The target is a bacterial glycosyl transferase family 1 domain-containing protein.

Target sequence: MAVILDNGDRDGIPNVLAEAMATGLPIVTTPVSGIPEIVEDGINGIFVPPNDEAALAEAIKRVAADSELRARLGESARRTIIEKFDSSKTTMELQKLFAAAPERVAAE

Starting minibinder sequence: SVEEAKEMFKRAIKILKEEKEEEGEDDDNEILNVLIKLYEDGEFFADESYIVFEDDNGETYILQFEFDGGILTIIFTAEDGTIVFVLPADDDQ

Folding the sequences together gives this model.
């Protein structure tokens, strides 16, 4: 299936990262390729140096222990994606997901 | 490689397990405890794309993982929230 965020190839930004951010999820990642273009450590995600399992362990511990941090990171991540990537298309897709109430069937 | 990324994640959990044992825990960090339990049971990165774990209280935790485009993605879902790990790996090792 083609991913609607083809611009993930543009600067090495993984599509899965953009999708998770658009969903409003807290993300722990590494500052490689194009990821630093959309993730800012401590604001909309947590950076861990590549190949540093001790730093990864600390990030896991922090995020797992703090539900307010998780919520804040996720909200900021979603805002970032909405503002940076074809925001009209991305916003419309998110609105469809959040506005997908059960279809009201006209009386037939 | 995907195997190196998987091993790095497992080593991170091992560090947390050892740290918990050394410090004597007094927190009820359910997410961390489930990750440690999955590590101890050898469940990480079994052949399936996800693991479903139910604790003694009946709460369900889902660990999903995917390797695509040189990126290991791990999605941990608990009642209290979801955490996503996006761990780029060199895919031509």
């Amino acid at each position: 299936m083609a991913v609607i965020l083809d611009n993930g190839d543009r600067d090495g930004i993984p599509n899965v990262l953009a999708e998770a951010m658009a969903t409003g999820l807290p993300i722990v990642t590494t500052p490689v390729s194009g990821i630093p273009e959309i993730v800012e450590d401590g604001i909309n995600g947590i950076f861990v140096p590549p190949n540093d399992e001790a730093a990864l362990a600390e990030a896991i511990k922090r995020v797992a222990a703090d539900s307010e941090l998780r919520a804040r990171l996720g909200e900021s991540a979603r805002r970032t994606i909405i503002e940076k990537f074809d925001s009209s298309k991305t916003t419309m897709e998110l609105q469809k997901l959040f506005a997908a109430a059960p279809e009201r069937v006209a009386a037939e | 490689s995907v195997e190196e990324a998987k091993e790095m994640f497992k080593r991170a959990i091992k560090i947390l397990k050892e740290e918990k044992e050394e410090e004597g825990e007094d927190d009820d960090n359910e997410i961390l405890n489930v990750l440690i339990k999955l590590y101890e049971d050898g469940e990480f990165f079994a052949d399936e794309s996800y693991i479903v774990f139910e604790d003694d209280n009946g709460e369900t935790y889902i660990l999903q993982f995917e390797f695509d485009g040189g990126i290991l993605t791990i999605i941990f879902t608990a009642e209290d929230g979801t955490i996503v790990f996006v761990l780029p790996a060199d895919d031509d090792q």

All structures and binding effects described here are computational predictions, and none comes from experimental measurement.

The first step applies L16F + N29Q + T82V to the starting design, the initial incumbent. Binder Leu16, in helix 1, lies against target Ala57, Ile60 and Lys61; the binder's loop residue Asn29 meets target Ala64 and Ala65, and its Thr82, in strand 4, meets target Leu25. The variant is predicted to bind more weakly. Binder Val82 keeps its contact, but Phe16 reaches only target Lys61 and Gln29 only target Ala65. The aromatic ring may fit the target helix less well than leucine, although its effect is not isolated.

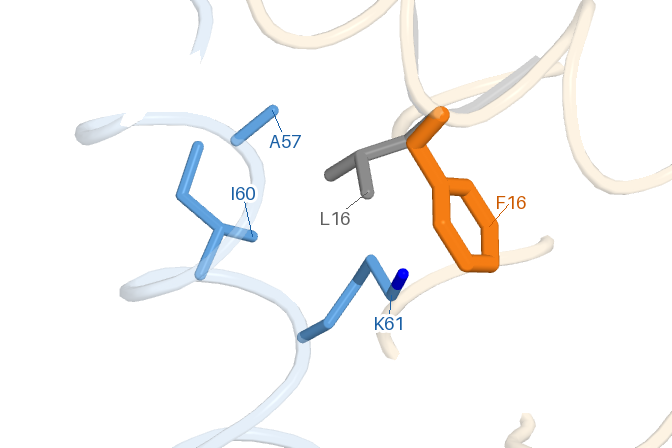
L16F beside target Ala57, Ile60 and Lys61, with the old side chain gray, the new one orange and target residues blue. Only one of the repeated predictions is pictured each time, with dashes for its possible hydrogen bonds; the text follows the consensus of the predictions, so the two can differ.

A12L + L16A exchanges a small and a large side chain in binder helix 1, where Ala12 touches target Glu53, Leu56 and Ala57, one turn from binder Leu16. Predicted binding weakens sharply. Binder Leu12 gains target Ile60 but loses Ala57, while binder Ala16 retains only target Lys61. Binder Phe9 also loses target Ile60, suggesting that moving the bulk along the helix spoils the fit of its neighbours.

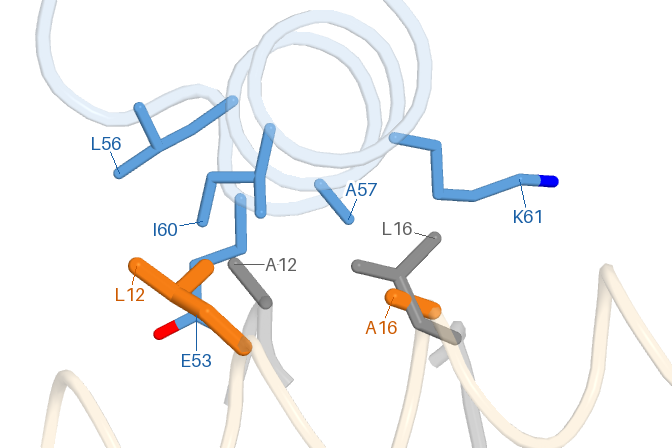
A12L + L16A with target Glu53, Leu56, Ala57, Ile60 and Lys61.

Next comes L16F + L32V + V84H. Beyond Leu16, this involves binder Leu32 in helix 2, which grazes target Ala64, and binder Val84 in strand 4, which contacts target Ala20 and Leu25 and forms backbone hydrogen bonds with Pro26 and Val28. The design is predicted to bind much more weakly, in an altered position. Binder Phe16 keeps all of leucine's partners this time, and Val32 still grazes the target. Binder His84, however, retains only target Ala20 and loses the backbone bonds, making disrupted strand pairing the likeliest cause.

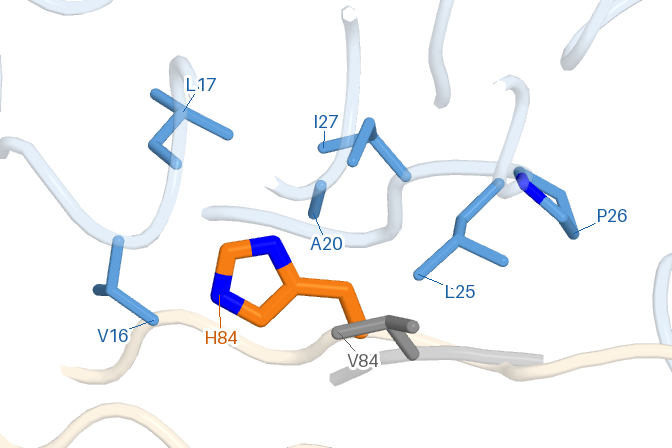
V84H among target Val16, Leu17, Ala20, Leu25, Pro26 and Ile27.

In L35R + L87Y, both original leucines are marginal to the interface: binder Leu35 in helix 2 brushes target Ile60, and binder Leu87 in strand 4 brushes target Thr30 and Leu56. The pair is predicted to weaken binding greatly. The binder can no longer be placed reliably, so new contacts cannot be assigned. A charge or a larger ring may disturb hydrophobic packing within the binder.

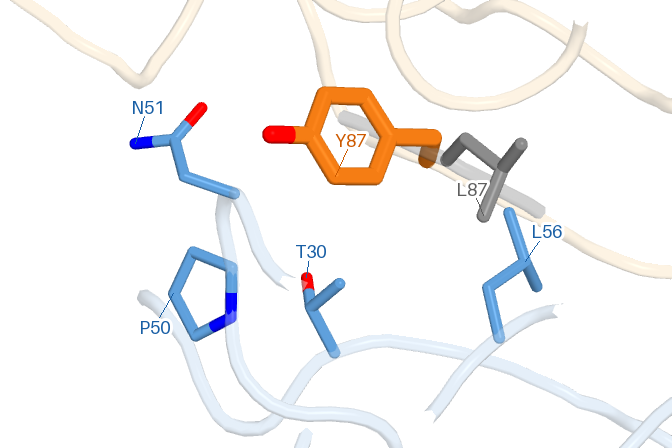
L87Y near target Thr30, Pro50, Asn51 and Leu56.

K10I + Y50E changes binder Lys10 in helix 1 and Tyr50 in strand 1, neither of which consistently touches the target. This variant is predicted to bind more tightly and becomes the incumbent. The new side chains also stay clear of the target, while binder Phe9 adds a contact with target Leu56. An indirect adjustment of helix 1 is possible, but the contacts do little to explain the gain.

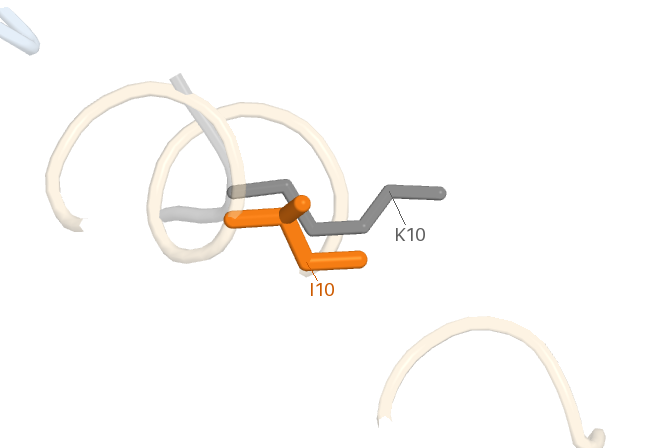
K10I, with no target residue close enough to be drawn.

The following step is M8L + D80E. Binder Met8, in helix 1, rests against target Asn51, Glu53 and Leu56, and the binder's loop residue Asp80 forms a salt bridge with target Arg70. Predicted binding is essentially unchanged, and the incumbent stays. Binder Leu8 keeps the same partners, whereas Glu80 only skims the arginine. Leucine seems an adequate substitute for methionine, and the salt bridge appears dispensable.

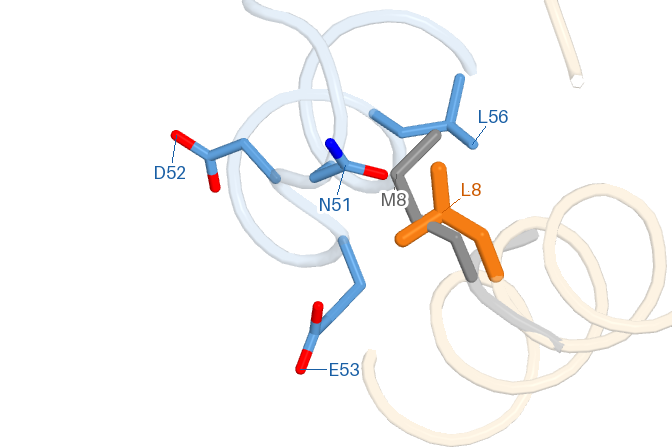
M8L beside target Asn51, Asp52, Glu53 and Leu56.

A12I + D26W enlarges binder Ala12, which faces target Glu53, Leu56 and Ala57, and replaces binder Asp26, a loop residue with no regular partner on the target. These edits are predicted to weaken binding. Binder Ile12 keeps alanine's partners and Trp26 reaches target Lys61, but binder Met8 and Phe9 both lose target Leu56. The branched side chain may hold this end of helix 1 away from the target.

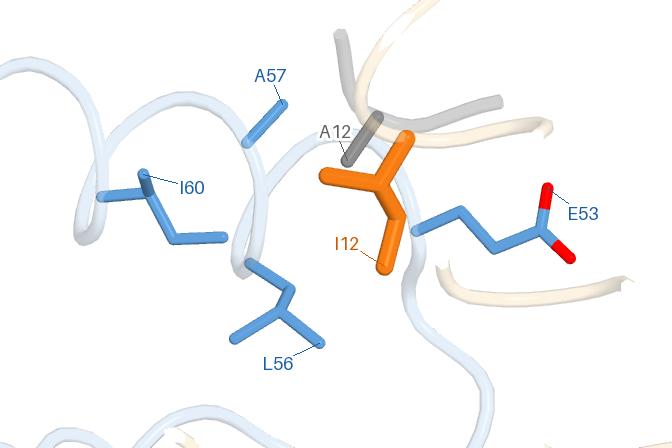
A12I facing target Glu53, Leu56, Ala57 and Ile60.

I71L + D80E alters binder Ile71, which contacts target Pro14 from strand 3, along with the binder aspartate paired with target Arg70. No appreciable change in binding is predicted, and neither edit is kept. Binder Leu71 still meets the proline, and Glu80 trades the salt bridge for a hydrogen bond involving the backbone. Either aliphatic isomer seems able to cover target Pro14.

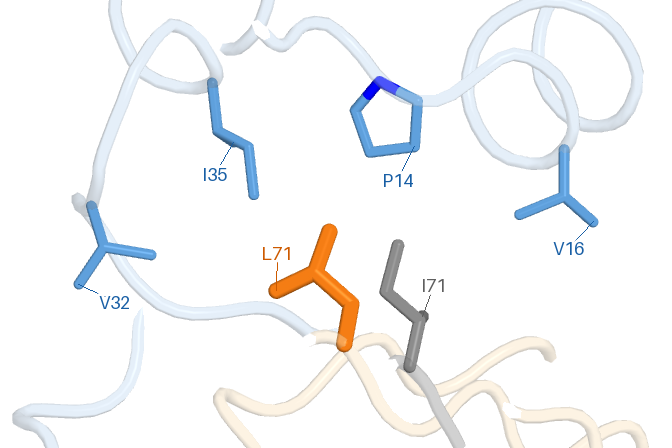
I71L near target Pro14, Val16, Val32 and Ile35.

Both edits of V84D + P88A fall in binder strand 4, where Val84 pairs with the target backbone beside Ala20 and Leu25, and Pro88 sits against target Thr30 and Val32. The result is predicted to bind far more weakly. The binder is repositioned: its Asp84 keeps target Leu25 but no backbone bonds, and its Ala88 makes only glancing contacts. As with histidine, a polar residue at binder position 84 accompanies lost strand pairing, plausibly because the surrounding surface is hydrophobic. Losing the proline may add to the cost.

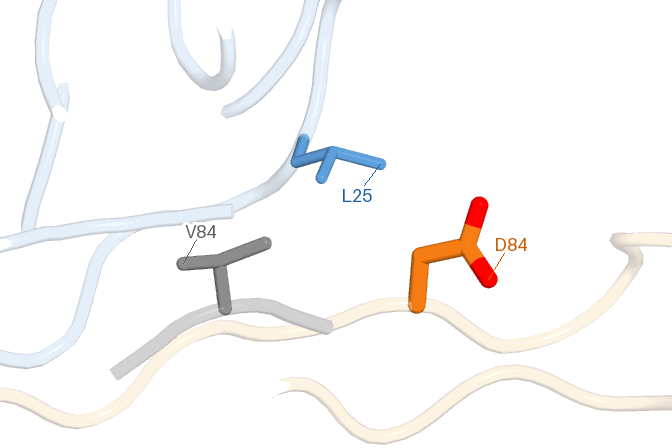
V84D beside target Leu25, with the earlier binder superposed on the variant's pose.

E3L + M8N + D27M combines an edit at binder Met8, which contacts target Asn51, Glu53 and Leu56, with two at positions lacking persistent target contact, binder Glu3 in helix 1 and Asp27 in a loop. The combination is predicted to strengthen binding and becomes the incumbent, retaining K10I + Y50E. Binder Asn8 gives up target Leu56 but hydrogen-bonds to the backbone of Glu53. Binder Met27 and Leu32 now lie against target Lys61, with Leu32 also meeting Ala64, while binder Leu3 stays off the interface. The hydrogen bond and the cover for the lysine's aliphatic stem could both help, but neither is tested alone.

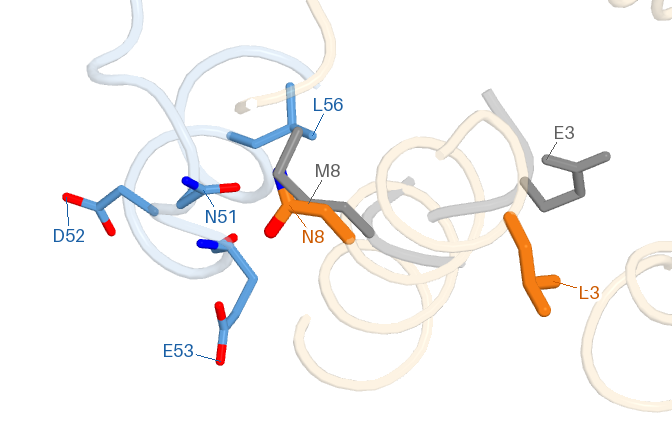
M8N + E3L, with target Asn51, Asp52, Glu53 and Leu56.

In F9M + F53K + I71L, binder Phe9 starts against target Leu56 and Ile60, binder Ile71 against target Pro14, and binder Phe53, in strand 1, without a stable target partner. A large loss of binding strength is predicted. The binder settles differently, with its Met9 only grazing target Leu56 and its Lys53 and Leu71 making no lasting contact. Because I71L was tolerated earlier, suspicion falls on the loss of the phenylalanines.

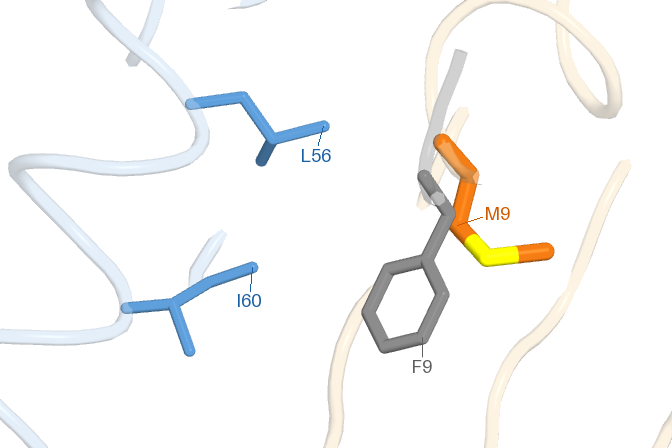
F9M beside target Leu56 and Ile60.

F9M + F53K replaces the same two binder phenylalanines, one at the interface and one away from it, leaving Ile71 intact. It too is predicted to bind much more weakly, so I71L is not needed for the loss. Binder Met9 reaches target Leu56 and Ile60, yet the binder again moves, and its Ile71, Thr73 and Thr82 lose their partners. Lysine at binder position 53 may disrupt the fold that supports these residues, though a contribution from F9M cannot be excluded.

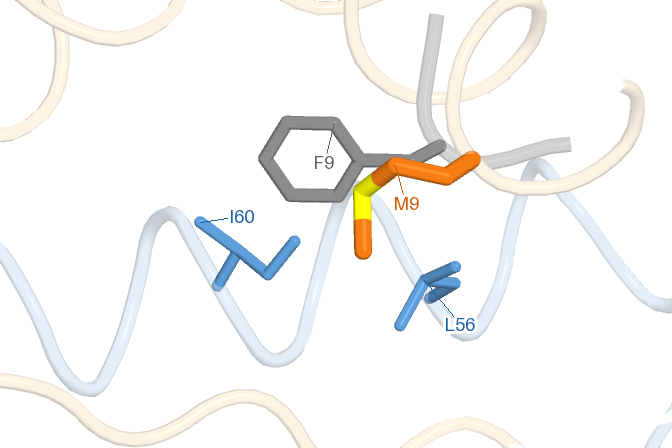
F9M with target Leu56 and Ile60.

The next step, L32I + D41L + F44L, involves binder Leu32, which touches target Lys61 and Ala64, and binder Asp41 in helix 2 and Phe44 in a loop, which have no regular target contacts. The variant is predicted to bind about as tightly as the incumbent, which is retained. Binder Ile32 keeps both partners and the two new leucines remain off the interface, consistent with the neutral result.

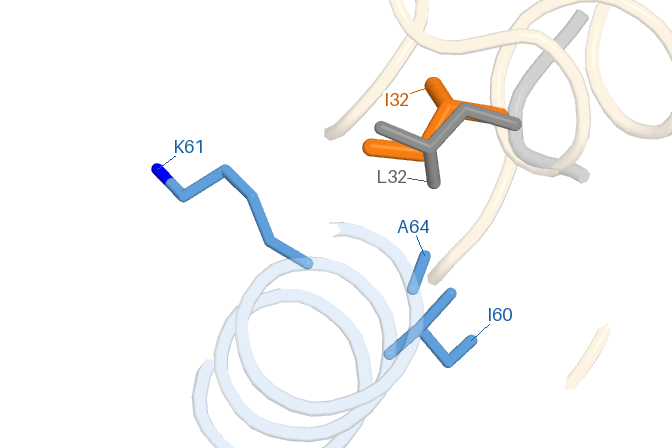
L32I near target Ile60, Lys61 and Ala64.

A12D + L32Y + L35I changes three binder residues facing one target helix: Ala12 against target Glu53, Leu56 and Ala57, Leu32 against target Lys61 and Ala64, and Leu35 just within reach of target Ile60. Together they are predicted to weaken binding severely. No dependable binding arrangement emerges. Binder Asp12 would put a negative charge in a close-fitting site beside target Glu53, a plausible cause, though the helix 2 edits may share responsibility.

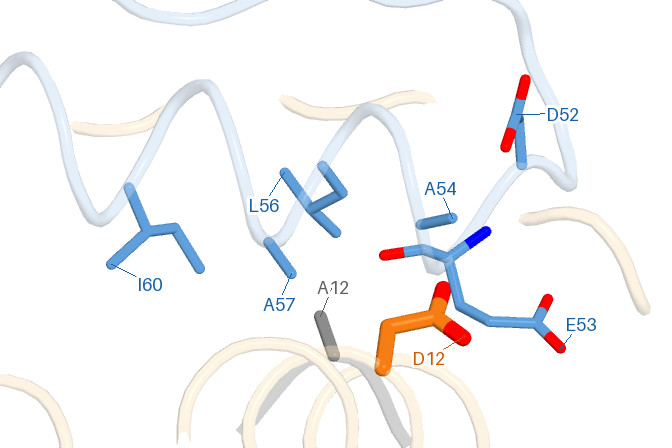
A12D superposed on the incumbent's pose, with target Asp52, Glu53, Ala54, Leu56, Ala57 and Ile60.

For R11K + V86Y, binder Arg11 in helix 1 lies against target Glu53, while binder Val86 in strand 4 contacts target Leu17 and hydrogen-bonds through its backbone to Val28 and Thr29. The edited binder is predicted to bind more weakly. Its Lys11 keeps the glutamate contact, and its Tyr86 preserves valine's interactions while adding target Pro14, Val16 and Ile35. However, binder Ile71 loses target Pro14, and binder Asn8 and Ala12 stop packing against target Glu53. The ring may displace existing contacts as it makes its own.

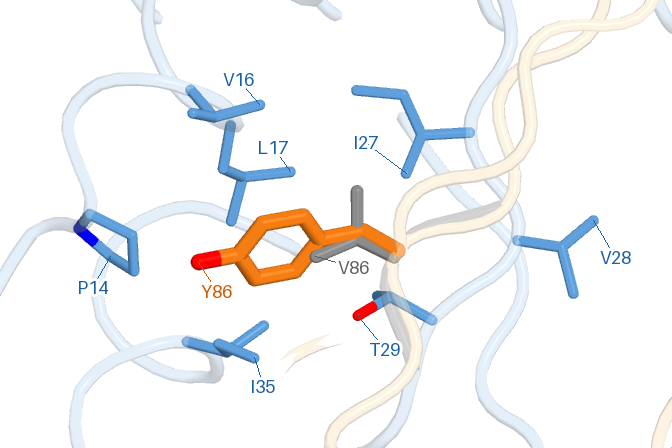
V86Y among target Pro14, Val16, Leu17, Val28, Thr29 and Ile35.

N8K + A12V + E19Y lies wholly in binder helix 1. Its Asn8 hydrogen-bonds to the backbone of target Glu53, its Ala12 faces target Glu53, Leu56 and Ala57, and its Glu19 forms a salt bridge with target Lys61 close to the like-charged Glu58. Weaker binding is predicted. Binder Tyr19 gives up the salt bridge for contact with target Ala57 and a hydrogen bond to Glu58, and binder Lys8 loses the backbone bond. Binder Val12 keeps its partners, but Ile15 loses target Ala54. Lost polar contacts and extra bulk at binder position 12 are both credible causes.

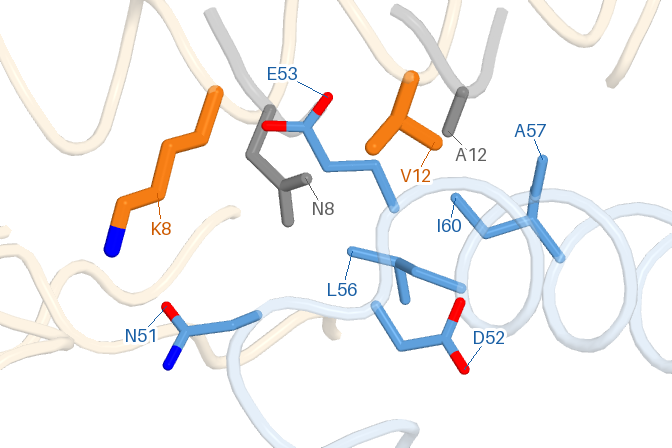
A12V + N8K with target Asn51, Asp52, Glu53, Leu56, Ala57 and Ile60.

A12N + V86S + P88T introduces polar side chains at binder Ala12, on the target helix, Val86, against target Leu17, and Pro88, against target Thr30 and Val32. This set is predicted to bind far more weakly. The complex is too uncertain for contacts to be read. Removing nonpolar packing from both helix 1 and strand 4 probably undermines the two main anchors at once.

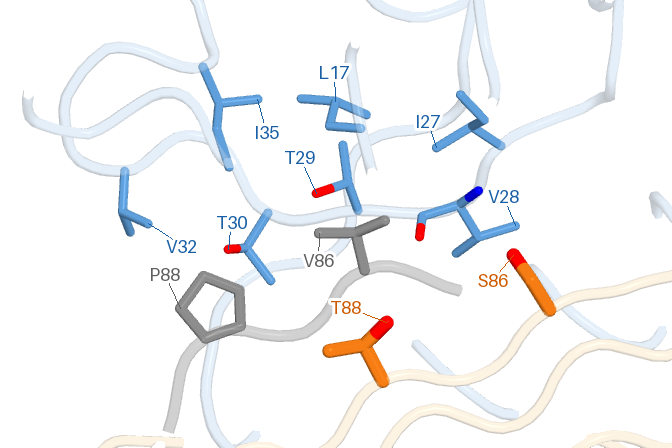
V86S + P88T superposed on the incumbent's pose, with target Leu17, Val28, Thr29, Thr30 and Val32.

N8L + G69N + I71L replaces binder Asn8, which contacts target Asn51 and Glu53, the binder's loop residue Gly69, which has no consistent partner, and binder Ile71, which meets target Pro14. Predicted binding stays about level, leaving the incumbent in place. Binder Leu8 exchanges the hydrogen bond for contact with target Leu56, binder Asn69 brushes target Arg10, and binder Leu71 keeps target Pro14. Nonpolar packing can apparently stand in for the hydrogen bond, which cautions against crediting the earlier gain to M8N alone.

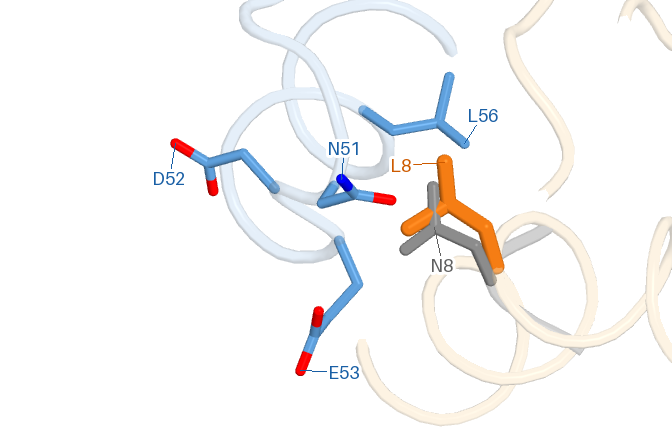
N8L beside target Asn51, Asp52, Glu53 and Leu56.

The best design overall carries E3L + M8N + K10I + D27M + Y50E. It is predicted to bind more tightly than the starting design, with a confidently modelled interface.

Final sequence: SVLEAKENFIRAIKILKEEKEEEGEDMDNEILNVLIKLYEDGEFFADESEIVFEDDNGETYILQFEFDGGILTIIFTAEDGTIVFVLPADDDQ

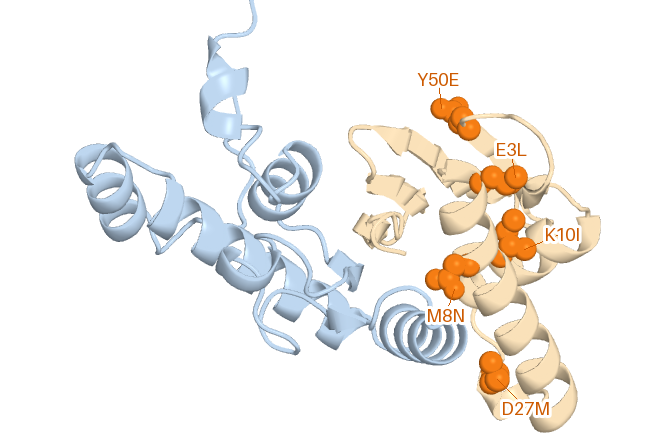
The final complex, with the target pale blue, the binder pale orange and side chains that differ from the start shown as orange spheres.

The predictions favor a binder with two anchors. One is a strand whose backbone pairs with target Pro26, Val28 and Thr29, carrying compact nonpolar side chains: binder Val84 against target Ala20 and Leu25, Val86 against target Leu17, and Pro88 against target Thr30 and Val32. Between the valines, binder Phe85 bridges target Val28 and Ile60. The other is a helix laid along target Glu53 to Lys61, with a small Ala12 flanked by hydrophobic Phe9 and Leu16, and with Glu19 paired to target Lys61. The edges allow more freedom: binder position 8 accepts asparagine, leucine or methionine, positions 32 and 71 accept leucine or isoleucine, and position 80 accepts either acidic residue. Methionine at binder position 27, against target Lys61, accompanies one of the predicted gains.

Although these edits were always tested in combination, the predictions argue against larger or polar side chains at binder position 12, polar ones at 84, and serine or tyrosine at 86. They also discourage placing charges at hydrophobic positions such as binder Leu35 and Phe53, which may support the fold while making little or no contact with the target.